The target is a YdhG-like domain-containing protein from Alteromonadales.

Target sequence: MAIEHSELMAELSSLNCRTNFTIKKITEYMLPELKEPIYLHGADKDCQLVIRPAYEVFLADLSELEGVKHKEGYFHNNEMTRFPKRVQKSLNGIHYGLAFKFSDKEAVKRFINRLISIINGG

Starting nanobody binder, numbered sequentially along the chain: EVQLVESGGGVVQPGRSLRLSCAASGFKNSDSNSHWVRQAPGKGLEWIGNIDFDGEVLYNPSLKSLVTISRDDSTNTLYLQMNSLRAEDTAIYYCARVDYPEPPDGDFRLYWGKGTLVTVSS

Predicted structure:
């Protein structure tokens, strides 16, 4: 079971995450009270949140939350402009992050609250 | 064999400075992120900061004025400089680093050091 894109947007709004822009299938949100962006990628039931790779040390912690699943490896997308780039087999590099999928609104809430706690030191 | 070895911990008086080191060996990729995390007695992990392969550093906002993360690529060593230490800085300090094959061939692996204990005590 997976959350719909519109439900995910609604939950981020209810958690006071604010949008900066939407380009193609990427929407940049700002976490409440923080200068930290996250990205919503996708459409319909094929959607995910992407966080900065700096938080990869907490990947297991975030992945163990009920209804939250990490998509193996890194997600790459050039519209995630506030995230670092990683050179793969490309000369210019591509912005990247850690992608997670969610079963429902409650999973999104658990994830966002935990992420905010991590960023604030825990 | 991939290894991370922290050093520089010990007992230090309040108000003093301390520099921790993390020597890395055996990593296949040079473009991975390196991290410092600490765990105080009875508490969860607290993120200190991250340095990416470009050398850009991101800090836990509450620690930003007290710590500096740097790297010496010639010795493959990560550093954490801590200033104006207080009793609340008593913790086990861990370094962590990702290693991975080139995409799309596999997933990344997060390696942790064993940690080095810092005790701030008069």
């Amino acid at each position: 079971m997976a959350i719909e894109h519109s439900e995910l947007m609604a939950e981020l709004s209810s958690l006071n995450c604010r949008t900066n822009f939407t380009i193609k299938k990427i929407t940049e949100y700002m976490l409440p009270e923080l200068k930290e962006p996250i990205y919503l990628h996708g459409a319909d039931k094929d959607c995910q949140l992407v966080i900065r790779p700096a938080y990869e040390v907490f990947l297991a912690d975030l992945s163990e939350l009920e209804g939250v699943k990490h998509k193996e490896g890194y997600f790459h997308n050039n519209e995630m402009t506030r995230f670092p780039k990683r050179v793969q087999k490309s000369l210019n590099g591509i912005h990247y992050g850690l992608a997670f999928k969610f079963s429902d609104k409650e999973a999104v809430k658990r994830f966002i609250n935990r992420l905010i706690s991590i960023i604030n030191g825990g | 064999e991939v290894q991370l070895v922290e050093s520089g911990g010990g007992v230090v008086q309040p108000g003093r400075s301390l520099r921790l080191s993390c020597a890395a060996s055996g990593f296949k990729n040079s473009d991975s992120n390196s991290h410092w995390v600490r765990q105080a007695p009875g508490k969860g992990l607290e993120w200190i900061g991250n340095i990416d392969f470009d050398g850009e550093v991101l800090y836990n906002p509450s620690l930003k004025s007290l710590v500096t993360i740097s790297r010496d690529d010639s010795t493959n060593t990560l550093y954490l400089q801590m200033n104006s230490l207080r009793a609340e800085d008593t913790a086990i300090y861990y370094c962590a680093r990702v290693d991975y094959p080139e995409p799309p061939d596999g997933d990344f692996r997060l390696y942790w050091g064993k940690g080095t204990l810092v005790t701030v005590s008069s």

Every structure and outcome here is computed rather than measured, with each effect judged by comparing predicted interfaces.

Q: Trial 1 makes D99->A, Y100->F and E102->P in the binder's CDR3. Y100 rests against target Y74 and R86 and hydrogen-bonds to R86, E102 grazes target K89, and D99 has no steady contact. Is the variant predicted to bind more tightly or more loosely than its parent sequence, the starting design?

A: Far more loosely, so the parent sequence stays. F100 keeps both neighbours but, lacking a hydroxyl, loses the hydrogen bond. P102 grazes target G73 and A99 makes no steady contact. The lost bond may matter, as may a change in loop shape.

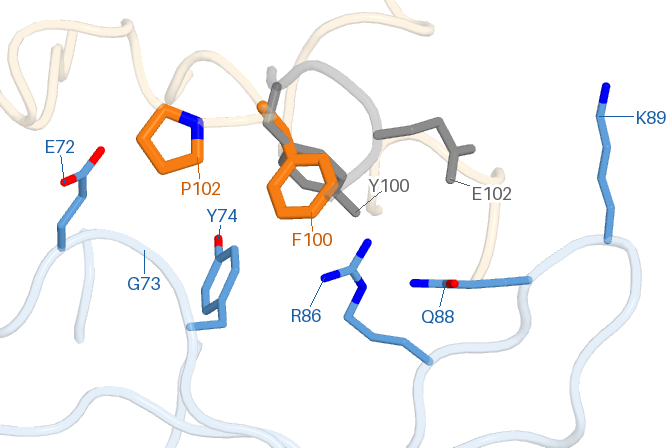
Y100->F and E102->P near target Y74, R86 and K89, with old side chains gray, new ones orange and target residues blue. Throughout, dashed lines are the polar contacts of just the one model drawn; only those that persist from model to model count as bonds in the text.

Q: Trial 2 makes N33->H, F53->V and A96->M. In CDR1, N33 hydrogen-bonds to target Y96; in CDR2, F53 lies against target K85 and R86; in CDR3, A96 brushes target V57. Would the predictions prefer this variant?

A: No, they strongly prefer the parent sequence. The variant cannot be placed on the target with confidence, so its contacts are unknown. Crowding by the larger residues at 33 and 96 is one possibility.

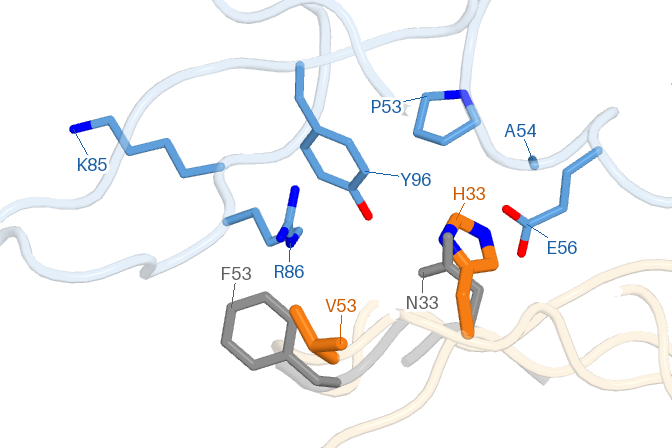
N33->H and F53->V, laid onto the parent's pose, near target K85, R86 and Y96.

Q: Trial 3 makes H35->W, L58->M and D107->L, one in each CDR. H35 contacts target A54, E56 and V57, hydrogen-bonding to E56 and the A54 backbone. L58 touches target R52, and D107 sits against the like-charged target E72. Do these mutations raise predicted binding?

A: They don't; they lower it and are dropped. W35 keeps the backbone bond but loses the one to target E56, and binder N33 loses its bond to target Y96. M58 still meets target R52, while L107 only skims E72. Tryptophan may be too bulky for this polar network.

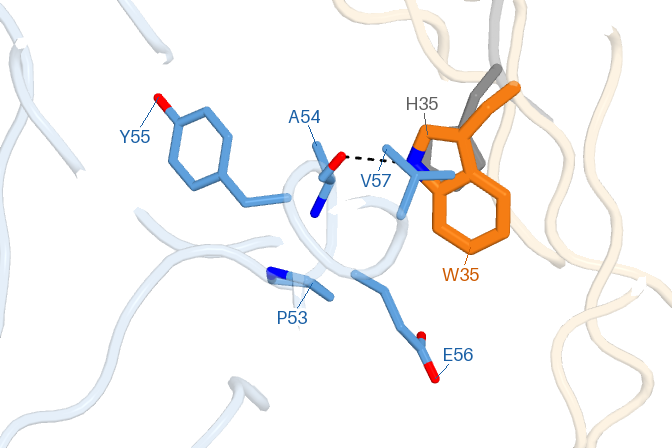
H35->W beside target A54, E56 and V57.

Q: Trial 4 makes E102->D and D107->R in CDR3, where E102 grazes target K89 and D107 faces the acidic target E72. Is the variant expected to bind worse than the parent sequence?

A: No, they're comparable, and the parent sequence stays. R107 forms a salt bridge with target E72, and D102 settles against target K89. CDR2 gains contacts, but binder N33 loses its bond to target Y96, so gains and losses may cancel.

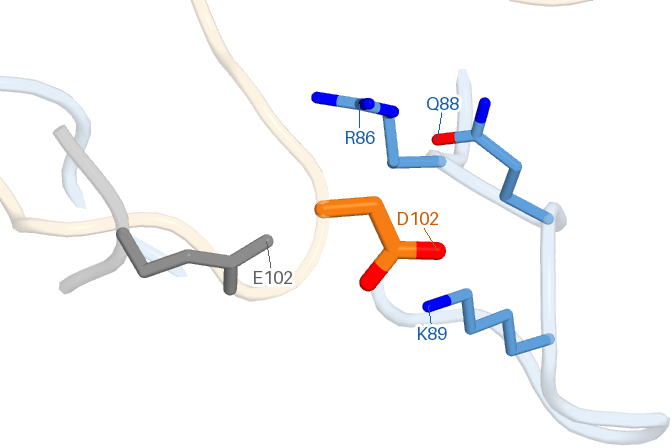
E102->D near target Q88 and K89, with the old binder laid onto the new pose.

Q: Trial 5 makes N33->D and E102->D. N33 hydrogen-bonds to target Y96, and E102 just reaches target K89. Is modelled binding tighter or looser?

A: Much looser, with no reliable placement, and the parent sequence stays. E102->D is tolerated alongside D107->R, so suspicion falls on N33->D, which would put a negative charge near target E56.

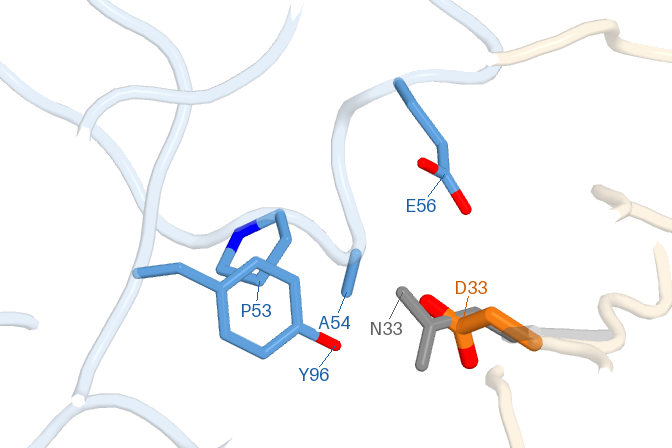
N33->D near target E56 and Y96.

Q: Trial 6 makes P101->I and P104->S, replacing CDR3 prolines that have no lasting target contact. Would this variant be preferred for engaging the target?

A: Yes, it is predicted to bind better and becomes the parent sequence. Neither new residue holds a contact, but the backbone of binder P103 gains a hydrogen bond to target R86. Proline restricts backbone geometry, so the replacements may let the loop settle more favorably.

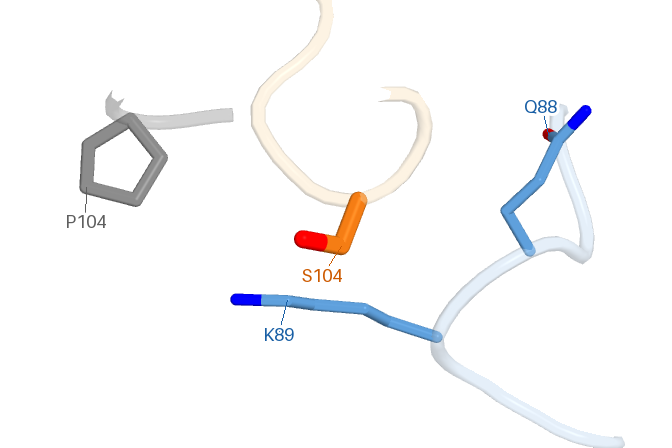
P104->S near target Q88 and K89, with the old binder laid onto the new pose.

Q: Trial 7 makes V98->A, Y100->T and S104->H in CDR3. V98 leans on target E56, Y100 lies against target Y74 and R86, and S104 has no steady partner. Does predicted binding rise?

A: It doesn't; it falls, and the mutations are discarded. A98 scarcely reaches target E56 and Y74, and H104 remains unengaged. T100 touches target Y74 and bonds to R86 through its backbone, while binder P103 loses its bond. The smaller side chains at 98 and 100 probably fill the interface less well.

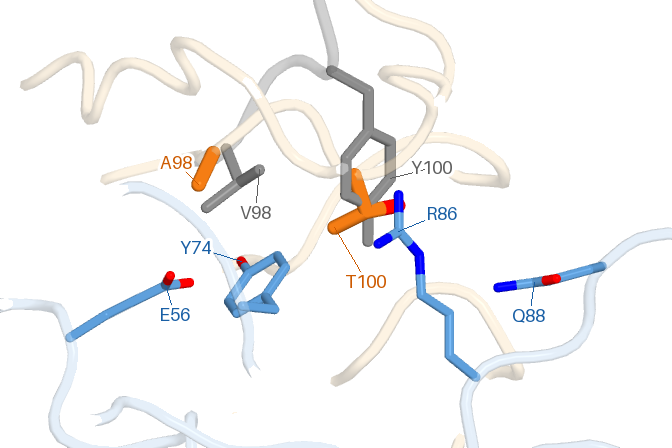
Y100->T and V98->A near target E56, Y74 and R86.

Q: Trial 8 makes V98->T, P103->D and D107->R in CDR3. V98 contacts target E56, the P103 backbone bonds to target R86, and D107 lies near target E72. Is the variant predicted to bind worse?

A: No, better, and it becomes the parent sequence. R107 replaces a like-charge pairing with a salt bridge to target E72, T98 brings a hydroxyl to the contact with target E56, and D103 has no steady contact. The charge reversal looks helpful, but it brings no net gain in trial 4, so it cannot take sole credit.

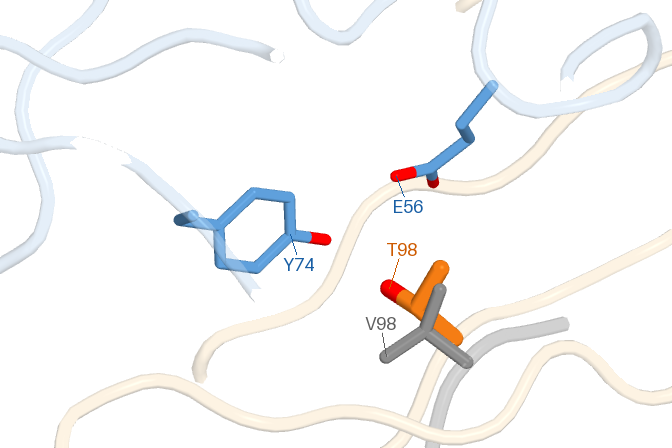
V98->T near target E56 and Y74.

Q: Trial 9 makes A96->M and F108->I in CDR3. A96 brushes target V57, while F108 nestles among target L59, G73, Y74 and L98. Should we expect tighter or looser binding?

A: Far looser by prediction, so the parent sequence stays. M96 presses on target V57, but I108 no longer reaches target L59 or L98. Binder H35 also loses its bond to the target A54 backbone. Isoleucine may underfill the hydrophobic patch, or methionine may displace its neighbours.

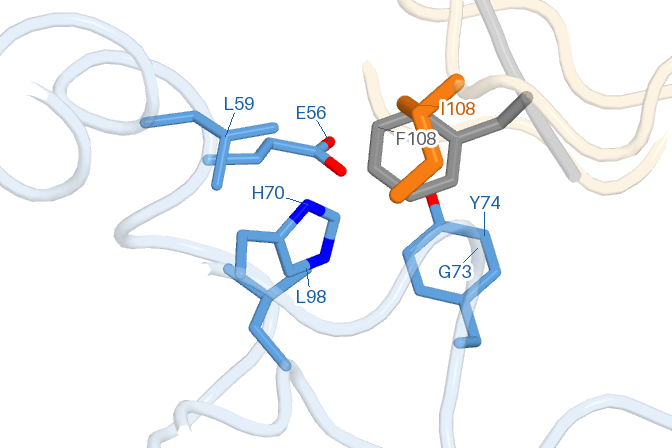
F108->I among target L59, G73, Y74 and L98.

Q: Trial 10 makes D31->Y and N33->W in CDR1, plus A96->E. D31 skims target R86 and V87, N33 now hydrogen-bonds to target E56 and Y96, and A96 brushes target V57. Would the predictions favor this variant?

A: No, they favor the parent sequence by a wide margin. No dependable bound arrangement emerges. Tryptophan may not fit the small polar site at 33, and glutamate at 96 would put a charge beside a hydrophobic side chain.

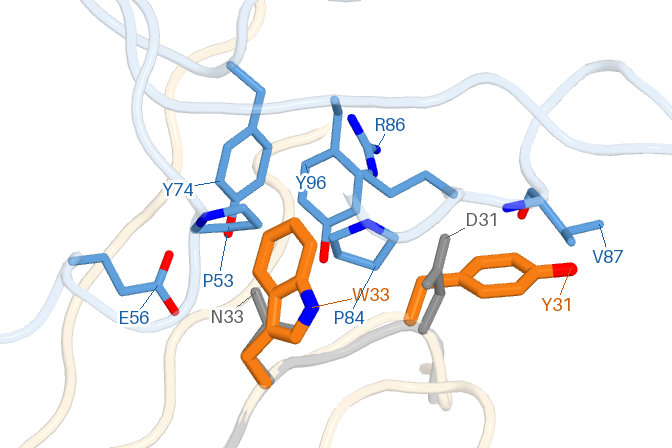
N33->W and D31->Y, laid onto the parent's pose, near target E56, R86, V87 and Y96.

Q: Trial 11 makes E56->D in the binder's CDR2, plus T98->V and G106->D in CDR3. Binder E56 has no steady contact, T98 touches the target's own E56, and G106 bonds backbone to backbone with target Y74. Does this raise computed binding?

A: It doesn't; it lowers it, and the parent sequence stays. D106 keeps the backbone bond and adds a hydrogen bond to target H76 and a salt bridge to target R86. D56 remains unengaged. V98 still meets target E56, though binder L110 no longer does. These contacts do not readily explain the decline.

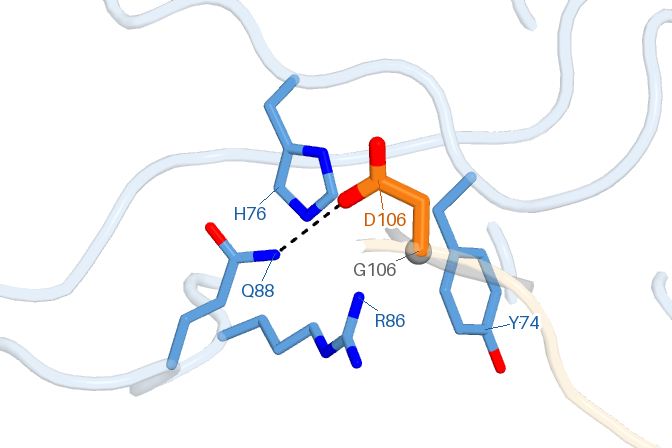
G106->D near target Y74, H76 and R86.

Q: Trial 12 makes D52->N in CDR2, plus Y100->R and F108->G. D52 grazes target P84, Y100 now only skims target R86 and Q88, and F108 contacts target L59, G73, Y74 and L98. Is predicted binding worse?

A: Yes, worse, and the mutations are dropped. N52 still grazes target P84 and R100 lies against target Q88, but G108 retains only a faint contact with target Y74. Losing the ring's hydrophobic packing is a plausible cost.

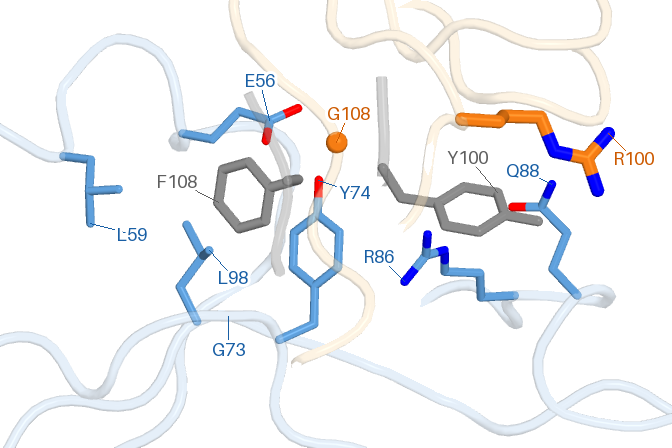
Y100->R and F108->G near target L59, Y74, Q88 and L98.

Q: Trial 13 makes N33->I, G106->V and L110->R. N33 bonds to target E56 and Y96, and G106 to the target Y74 backbone. L110, late in CDR3, covers target E56 and V57. Does the modelled variant bind more tightly or more loosely?

A: Much more loosely, without a trustworthy placement, so the parent sequence stays. Isoleucine cannot make asparagine's side-chain bonds, valine restricts the backbone more than glycine, and arginine brings charge near target V57. Any of these could contribute.

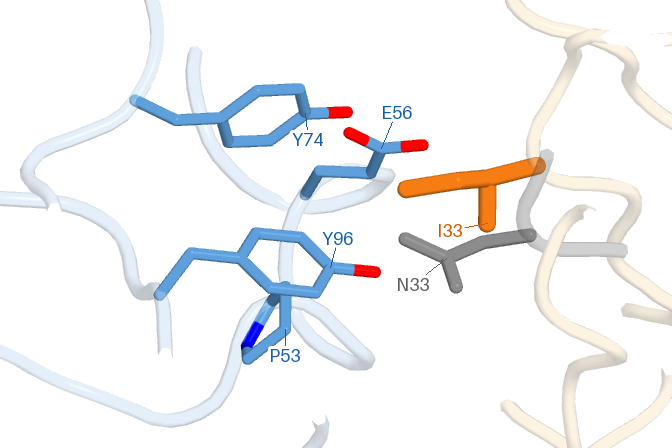
N33->I near target P53, E56 and Y96.

Q: Trial 14 makes T98->K, F108->Y and L110->K in CDR3. T98 touches target E56, F108 occupies the patch around target L59 and L98, and L110 contacts target E56 and V57. Would this variant be preferred?

A: No, the parent sequence is predicted to bind far better. The variant's position is too uncertain to read contacts from. Lysines might seem to complement target E56, but their long, charged side chains may be hard to bury here.

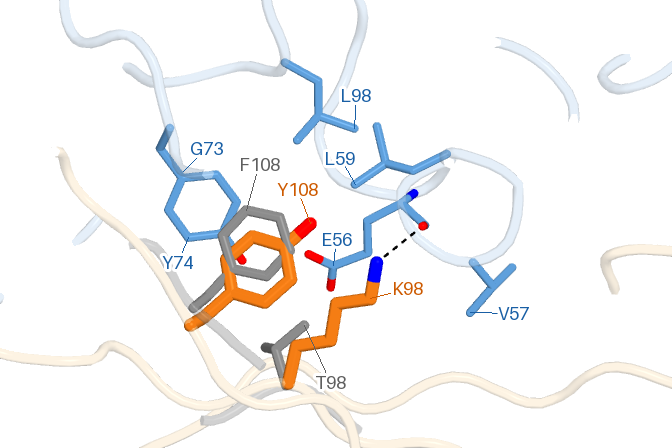
F108->Y and T98->K near target E56, V57, L59 and L98.

Q: Trial 15 makes D31->E, N50->Y and F108->Y. D31 skims target R86 and V87, N50 in CDR2 rests on target A54, and F108 contacts target L59, G73, Y74 and L98. Does expected binding increase?

A: It doesn't; it drops sharply, and the parent sequence stays. Y50 and Y108 keep the old partners, E31 has no steady contact, and binder L110 loses touch with target E56. The contacts explain little, though extra bulk at 50 or a hydroxyl among the target's leucines could be costly.

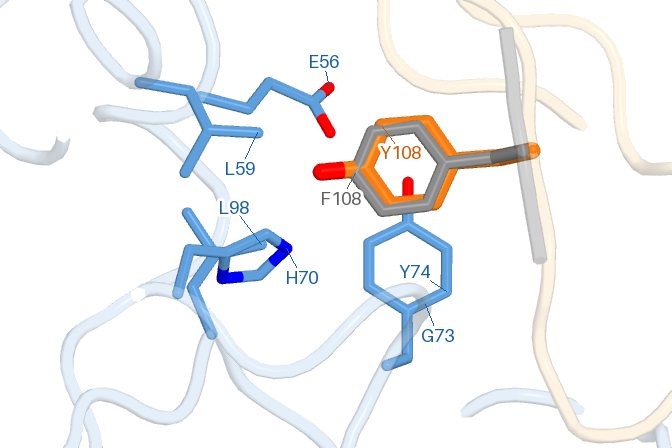
F108->Y among target L59, G73, Y74 and L98.

Q: Trial 16 makes F53->V and D54->E in CDR2, plus D105->E in CDR3. F53 now rests on target V87, D54 has no steady contact, and D105 grazes target Y74. Is the variant a worse binder by prediction?

A: No, it's better and becomes the parent sequence. E54 lies against target P84 and hydrogen-bonds to the K85 backbone, while V53 and E105 make only glancing contacts. Binder N33 trades its bond to target Y96 for one to the P53 backbone, and binder Y100 bonds to Y96 instead. Glutamate's longer reach may help, even as binder R107 loses its salt bridge.

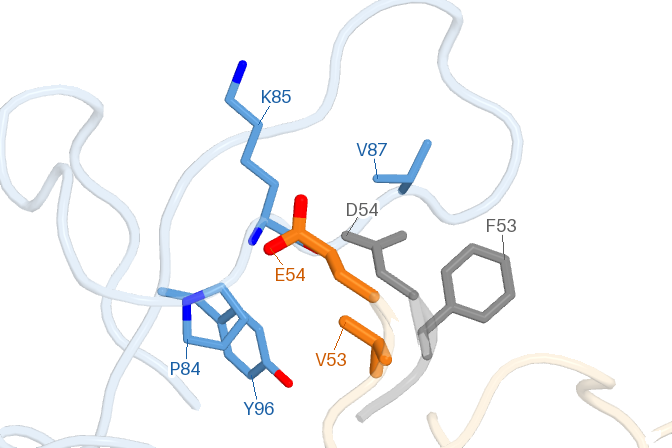
F53->V and D54->E near target P84, K85, V87 and Y96.

Q: Trial 17 makes N29->D and N33->D in CDR1, plus N50->Q. N29 has no steady partner, N33 bonds to target E56 and the P53 backbone, and N50 touches target A54. Is predicted binding tighter or looser?

A: Far looser, so the parent sequence stays. D33 bonds to target Y96 but sits near the like-charged target E56, a likely source of repulsion. Q50 still meets target A54 and D29 remains unengaged. Binder E54 loses its hydrogen bond, and framework W47 and P61 lose contact with target I119.

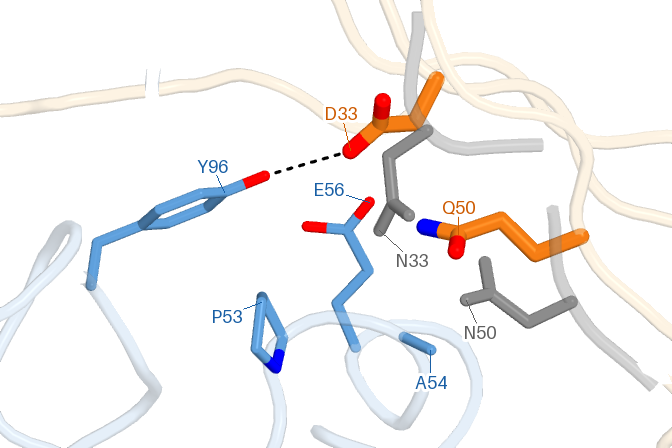
N33->D and N50->Q near target P53, A54, E56 and Y96.

The best design is the trial 16 variant, predicted to bind far better than the start, with a confidently modelled interface. It carries F53->V, D54->E, V98->T, P101->I, P103->D, P104->S, D105->E and D107->R.

Final sequence: EVQLVESGGGVVQPGRSLRLSCAASGFKNSDSNSHWVRQAPGKGLEWIGNIDVEGEVLYNPSLKSLVTISRDDSTNTLYLQMNSLRAEDTAIYYCARTDYIEDSEGRFRLYWGKGTLVTVSS

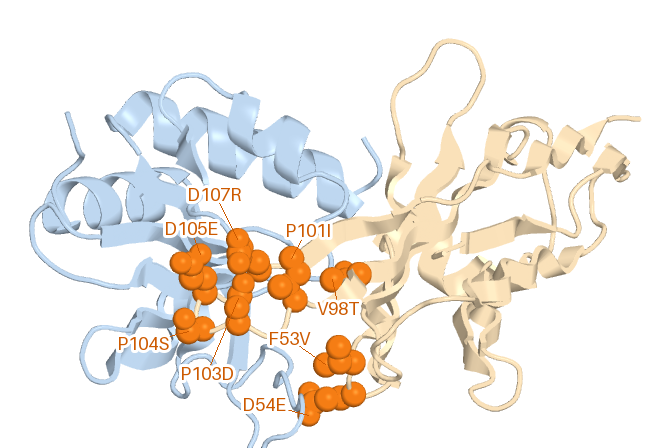
The final complex, with the target pale blue, the binder pale orange and side chains that differ from the start as orange spheres.

The predictions favor a binder that covers the target's hydrophobic surfaces while giving target E56 compact polar partners. Binder V37, L45, W47, L110 and W112 cover target Y55, V57 and F58, and phenylalanine at 108 reaches target L59 and L98. Binder N33, H35 and T98 all hydrogen-bond to target E56. Tyrosine at 100 and glycine at 106 engage target Y74.

Around that core, the predictions favor combinations that put glutamate at 54 within reach of the target K85 backbone, remove CDR3 prolines, and set arginine at 107 opposite target E72. Because the mutations come in groups, each individual preference is an inference.

The predictions disfavor every variant that replaces N33, Y100 or F108, as well as those with bulkier residues at 35, 50 or 96, or positive charge at 110. Extra hydrogen bonds and salt bridges do not guarantee a predicted gain, so the safer course is to preserve the core and explore the loop positions around it.